# Fitting an antibody to a polar patch on a Vibrio nucleotidyltransferase

Charged and polar loops pose a chemical problem for a binder. Their side chains are already well served by water, so a partner must replace the hydrogen bonds it displaces while finding what little nonpolar surface there is. The site here was of this kind, on a nucleotidyltransferase domain-containing protein from Vibrio parahaemolyticus, and the binder was an antibody Fv.

Target sequence: MEMEKLNLDHLPLQKALVESAYNAFVNEENVIAAVLLGSLSSGKGDRVSDADVVVFTKNNFHKNAEPCFAQSEANREIFYRLEGDHNEMAHFKKYIFNDLTSAEIHCLDLSEPFKLSKPFIILFDKDEFIN

Starting Fv: VH: QVQLQQSDAELVKPGASVKISCKASGYTFTVYTMHWAKQKPEQGLEWIGYINTNNGDTKYNEKFKGKATLTADKSSSTAYMQLNSLTSEDSAVYFCKREFRPHWGQGTTLTVSS VL: DIQMTQSPASLSVSVGETVTITCRASENVSILLAWYQQKQGKSPQLLVYAASKLADGVPSRFSGSGSGTQYSLKINSLQSEDFGSYYCQHAYSSPYTFGGGTRLEIK

Structure prediction before any mutation:
Amino acid sequence: MEMEKLNLDHLPLQKALVESAYNAFVNEENVIAAVLLGSLSSGKGDRVSDADVVVFTKNNFHKNAEPCFAQSEANREIFYRLEGDHNEMAHFKKYIFNDLTSAEIHCLDLSEPFKLSKPFIILFDKDEFIN
Amino acid sequence: QVQLQQSDAELVKPGASVKISCKASGYTFTVYTMHWAKQKPEQGLEWIGYINTNNGDTKYNEKFKGKATLTADKSSSTAYMQLNSLTSEDSAVYFCKREFRPHWGQGTTLTVSS
Amino acid sequence: DIQMTQSPASLSVSVGETVTITCRASENVSILLAWYQQKQGKSPQLLVYAASKLADGVPSRFSGSGSGTQYSLKINSLQSEDFGSYYCQHAYSSPYTFGGGTRLEIK
């Protein structure tokens, strides 16, 4: 698991967002892998950087992930939440929290073509799907 | 190193129940679901079901609903399968298997004889 | 439910030959397909996962391929230790069914 390569100790609020996403999805049977994108994954993040997470799923779990989203939102004050579908195989939620941090979580079905461009950090990859 | 160690072979009478264990080591038990499979002698493999080792949720092959009950104990990193109302058709080798880059237990032979 | 149709059911071949075993899924399994080898009296052992990735310690004469509904396991230059039974299994959705198996016998 590549979560250990990610050092966000200097950004405790963003670290907590990434860890919440990790913990919300990692134990699900229909969740295969998750990656962190953007400036937090490259080490160039700051206090206002977005926690941008992509979760790879199977068995149409992208349509049934509400319990995972609820867990990732737990104990947080949400200023703004937007959700939608990129297409039939991809569902997302975007957040701005009252502490002015933000996050995006995208659930993609494995059948959806998705070109993963560096930089990214693998949060978990149960079946070496991404590698 | 991932290892799945199953309990010893069982010889039981028809109508009894048996509980087979599968002790996991070498990985974080709660991250991976535990699956079970059945194999009769000289026959193929049948998928029985899985348990989410973190929260205890189960899914079963319809063929095994009511026959098999899956449980897990996080504190001992052990999964269990109970088989009820045993008949000669339940005589088989039963395997536990970790999901994702599957690793198999050594198998537990169950013999149901009158 | 996704059914796995594995062929052939049995095969008798000589050492040094190349063997191909196929599995067809009734629905798309999105490369979530494993191949196992089972020696008589032993548990299955993983050969290939995610359709094409070799498990640790598996000789390079084994290879997996496929996508969608069609998957293959190929054994180049068959060795005497390769005889036994081979199974595919999808990992896309419950129930996670197995193929019917292929018994590989040395001629």

All structures and binding changes came from computer prediction, with nothing measured at the bench. Numbering runs sequentially along each chain, not by an antibody scheme. Antibody residues carry VH or VL, and residues without a prefix belong to the target.

In the starting model, VH CDR-H1 and CDR-H2 faced V26, N27 and E29, while CDR-H3 reached I32 and the stretch from K126 to E128. VL covered K58, N59, L110 and F129 and also touched the acidic pair D127 and E128.

## Around K58 and the acidic pair

The first step replaced L with F at VL position 32 and was predicted to be helpful. The leucine had rested against K58 and L110, whereas the ring lay against K58 and I32. A lysine's stem is nonpolar, so an aromatic face may have suited it, although contacts shifted elsewhere too. This became the best design so far.

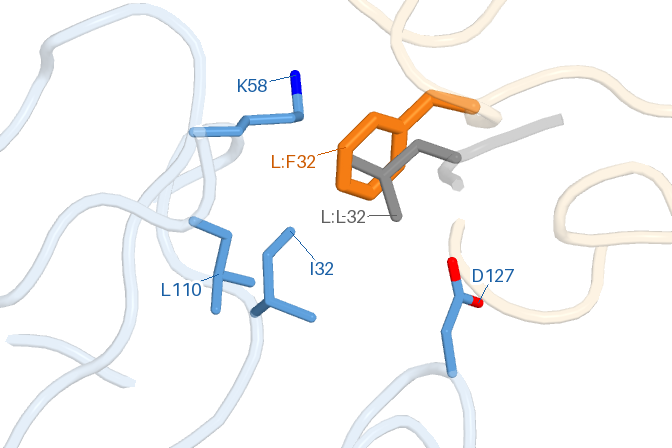
L to F at VL position 32 near I32, K58, L110 and D127, with the old side chain gray, the new one orange and target residues blue. Here and below, any dashes link polar atoms that lie close in one sampled model; the text follows the consensus of the predictions, so the two can differ.

The next step combined T to Y at VH position 53 with Y to N at VL position 49, and it ranked worse. VH T53 had hydrogen-bonded to N27, but the tyrosine found no lasting partner, and neighboring VH contacts with N27 faded. VL N49 bonded to D127, giving up the ring's packing there and its bond to E128. Either loss could have been responsible, and both replacements were dropped.

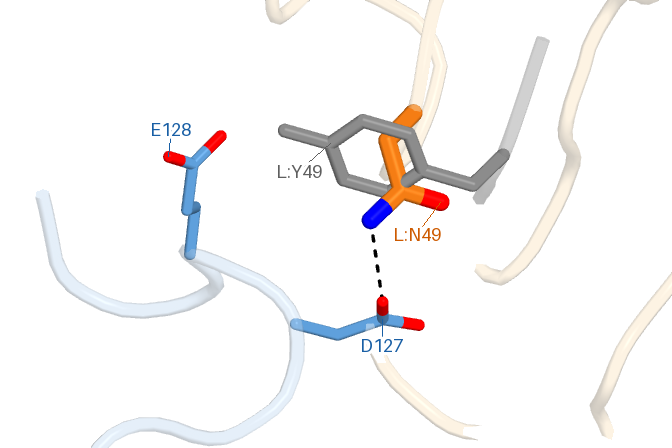
Y to N at VL position 49, with D127 and E128.

Replacing F with V at VL position 32, together with Y to F at VL position 92, scored far below the best design so far. The variant could not be docked reliably, so it offered no new contacts to read. Both original rings had touched K58. Shrinking one and removing the other's hydroxyl may have disturbed that patch, but their effects could not be separated.

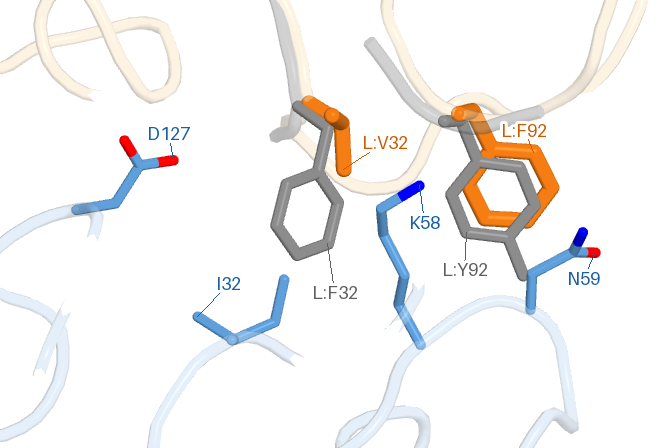
Y to F at VL position 92 and F to V at VL position 32, laid onto the earlier pose near I32, K58, N59 and D127.

## CDR-H3 and its VL neighbors

With F to L at VH position 100 and Y to Q at VL position 49, predicted affinity fell. VH F100 had spanned E29, I32 and K126, while the leucine reached only K126 and D127. The glutamine hydrogen-bonded to the side chain and backbone of D127 but lost the tyrosine's bond to E128. The new polar contacts apparently did not make up for removing both rings.

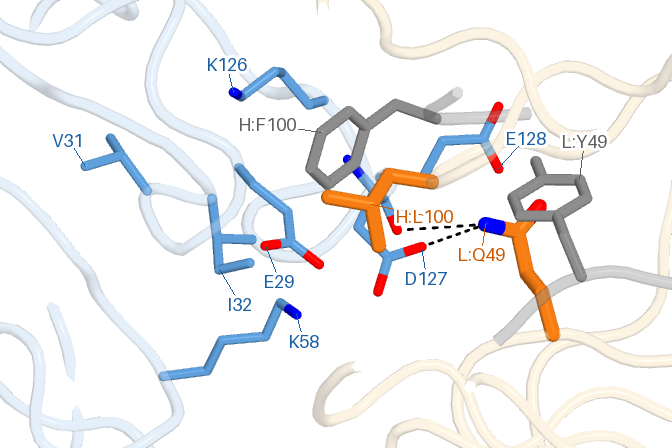
F to L at VH position 100 and Y to Q at VL position 49, near E29, I32, K58, K126, D127 and E128.

Another step paired F to V at VH position 100 with K to Q at VL position 53, and it ranked far worse. No dependable binding arrangement emerged. Valine was probably too short to reach I32 as the ring had. VL K53 had only grazed D127, E128 and N131, yet its positive charge could have mattered beside those acids. Neither replacement was kept.

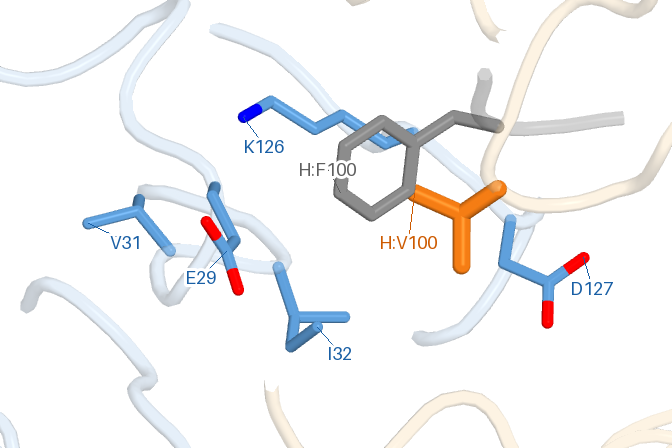
F to V at VH position 100, with E29, I32, K126 and D127.

## CDR-H2 beside N27

Changing N to K at VH position 54 and Y to N at VL position 96 was predicted to be harmless, with no real gain. The lysine leaned on N27 as the asparagine had, while VL N96 lost the ring's contact with E29. Both positions may have been tolerant, or opposing effects may have canceled. The best design so far stayed unchanged.

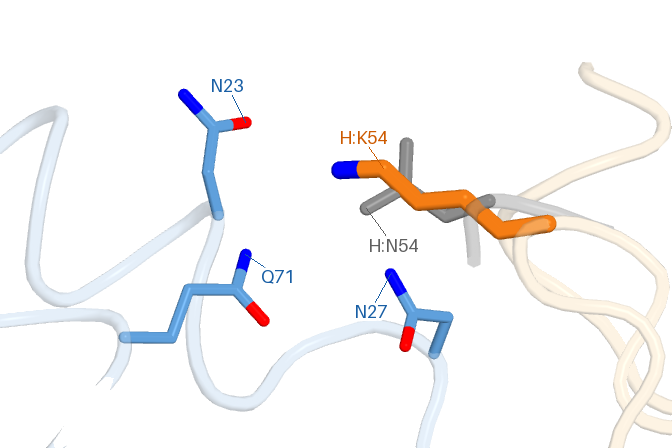
N to K at VH position 54, near N23, N27 and Q71.

On its own, N to D at VH position 52 was predicted to diminish binding greatly. The asparagine had touched and hydrogen-bonded to N27, and with aspartate the model found no convincing placement. The two side chains are nearly the same shape, which pointed to chemistry: aspartate lacks the amide's hydrogen-bond donor and would bring a negative charge close to E28 and E29.

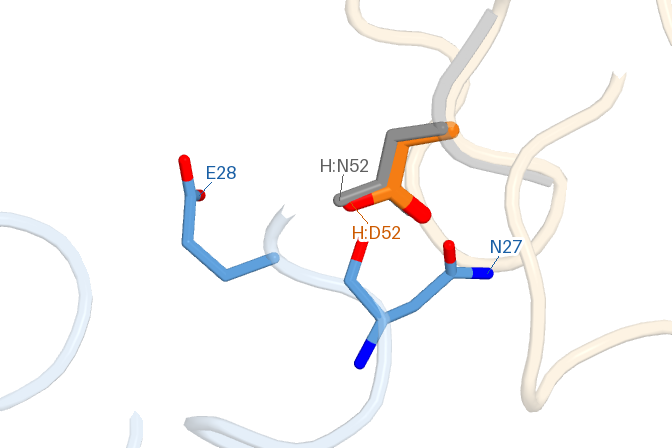
N to D at VH position 52, laid onto the earlier pose beside N27 and E28.

## CDR-L1 and the nearby framework

The following step made two VL replacements, S to G at position 30 and F back to L at position 32, and predicted affinity rose. The serine had held no stable contact, and the glycine just brushed L110 and S111. The leucine kept I32 and K58 and added F129. The whole antibody also shifted, with VH Y50 and VH N52 forming hydrogen bonds to E29 as VH T33 lost its own and contacts with N27 receded.

This became the best design so far. It differed from the start only by VL G30, so glycine was favorable at least alongside leucine, perhaps because it let the loop settle closer. Glycine was never tested with VL F32.

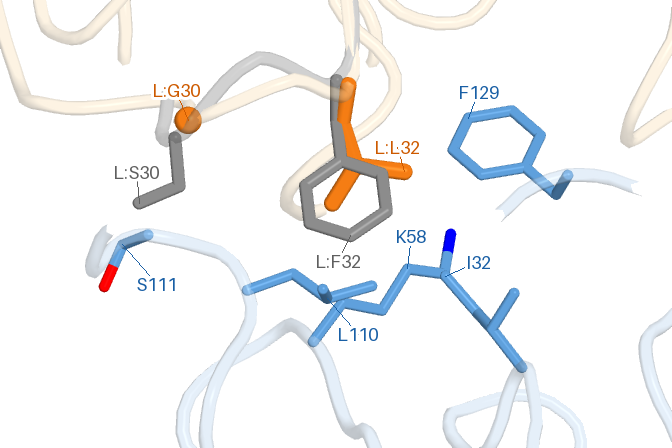
F to L at VL position 32 and S to G at VL position 30, with the old binder laid onto the new pose near I32, K58, L110, S111 and F129.

Y to F at VL position 49 then scored below that design. In the shifted pose the tyrosine had lain against F129, whereas the phenylalanine sat against D127 and E128. A ring without a hydroxyl may have been a poorer neighbor for these acids, but no lost hydrogen bond accounted for the result. Tyrosine stayed.

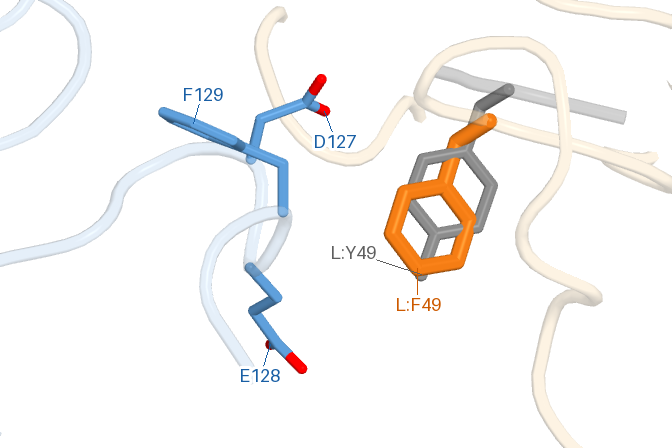
Y to F at VL position 49, with D127, E128 and F129.

Replacing V with I at VL position 29 left predicted binding essentially level. Both side chains only skimmed L110 and S111, so the extra carbon seemingly had little to meet. The backbone of VL A91 lost its bond to K58 without evident cost, and the replacement was not carried forward.

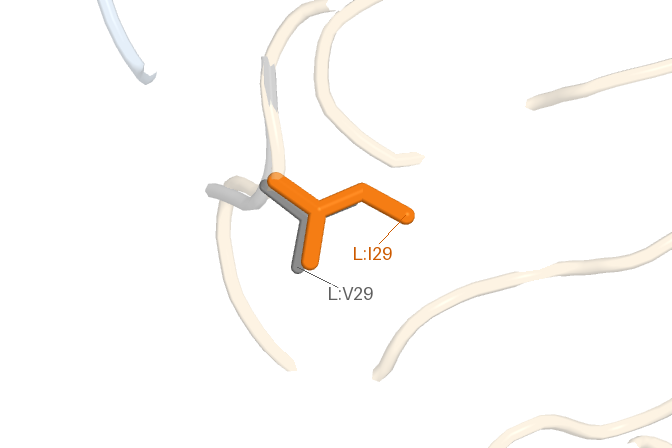
V to I at VL position 29, with no target residue close enough to be drawn.

## The loops facing K126, F129, N59 and E29

V to I at VH position 31 was predicted to boost binding. The valine had no persistent contact in the shifted pose, but isoleucine nestled against V26 and K126, and its backbone hydrogen-bonded to K126. Here an extra carbon probably helped because nonpolar surface lay just within reach. This variant became the best design so far.

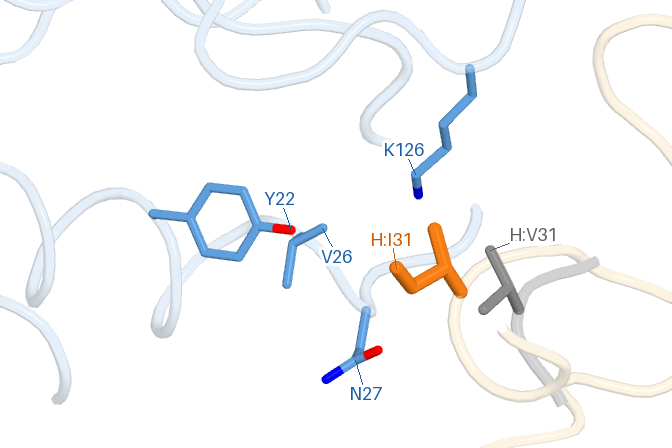
V to I at VH position 31, near Y22, V26, N27 and K126.

A step from K to Y at VL position 53 ranked far worse. The lysine had lain along F129, while the tyrosine hydrogen-bonded to that residue's backbone, and VL Y92 lost its backbone bond with N59. These changes hardly explained so large a drop. Losing positive charge near D127 and E128 was a plausible cause, consistent with the earlier glutamine variant.

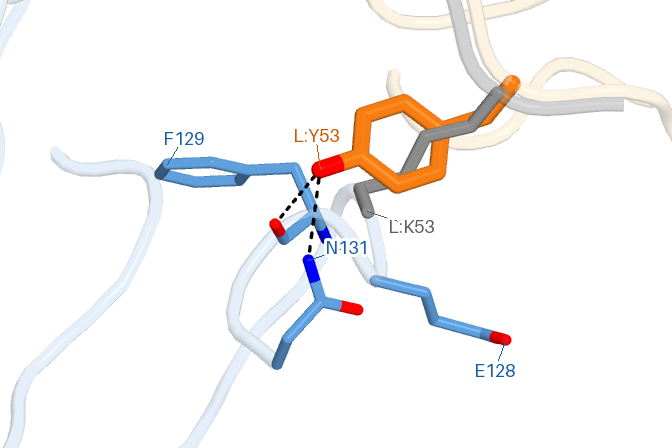
K to Y at VL position 53, with E128, F129 and N131.

Y to L at VL position 92 was predicted to be very harmful. The tyrosine had stretched across K58, N59, D109 and S111, hydrogen-bonding to D109 and the backbones of N59 and N60. Leucine merely touched N59 and bonded to K58 through its backbone, and bonds to E29, K126 and S111 were lost elsewhere. The position seemed to need both the ring's reach and its polar tip.

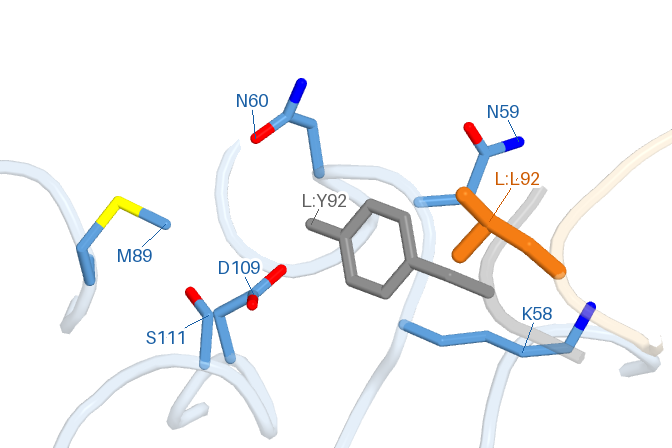
Y to L at VL position 92, near K58, N59, N60, M89, D109 and S111.

With N to Q at VH position 52, predicted affinity fell. The asparagine had hydrogen-bonded to E29, while the glutamine only rested against it. The amide was retained, but the longer side chain probably carried it out of bonding position, and the replacement was discarded.

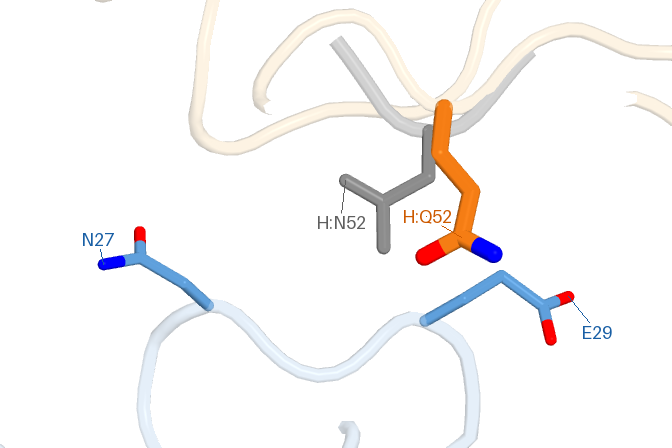
N to Q at VH position 52, with N27 and E29.

## What the site asks of a binder

The best design overall carried V to I at VH position 31 and S to G at VL position 30. It ranked far better than the start, with a confidently predicted interface.

Final Fv: VH: QVQLQQSDAELVKPGASVKISCKASGYTFTIYTMHWAKQKPEQGLEWIGYINTNNGDTKYNEKFKGKATLTADKSSSTAYMQLNSLTSEDSAVYFCKREFRPHWGQGTTLTVSS VL: DIQMTQSPASLSVSVGETVTITCRASENVGILLAWYQQKQGKSPQLLVYAASKLADGVPSRFSGSGSGTQYSLKINSLQSEDFGSYYCQHAYSSPYTFGGGTRLEIK

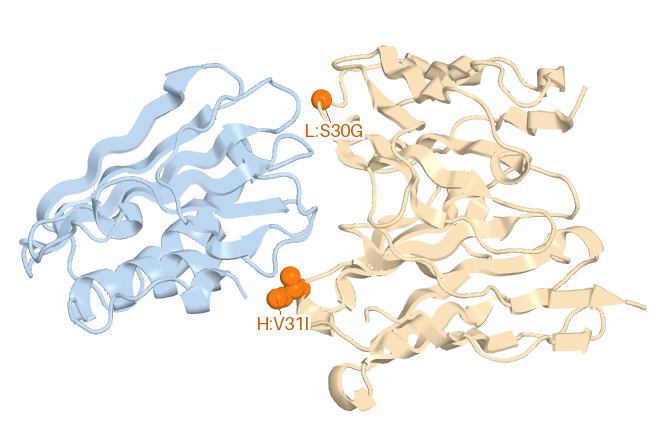
The final complex, with the target pale blue, the antibody pale orange and side chains differing from the start as orange spheres.

The predictions favored nonpolar side chains fitted to the site's scattered hydrophobic surfaces: VH I31 against V26 and K126, leucine or phenylalanine at VL position 32 beside K58, and VH F100 against I32, although that ring was only tested in paired replacements. At VL position 30 they favored glycine, leaving room near L110 and S111.

The polar positions appeared more exacting. The models preferred a short neutral amide at VH position 52 for E29, tyrosine at VL position 92 for the patch around N59 and D109, and tyrosine at VL position 49 with lysine at VL position 53 along D127 to F129. VH R101 formed a salt bridge with E128 but was never varied. The predictions argued against adding negative charge near E29, removing positive charge near E128, or trading the central aromatic rings for smaller side chains.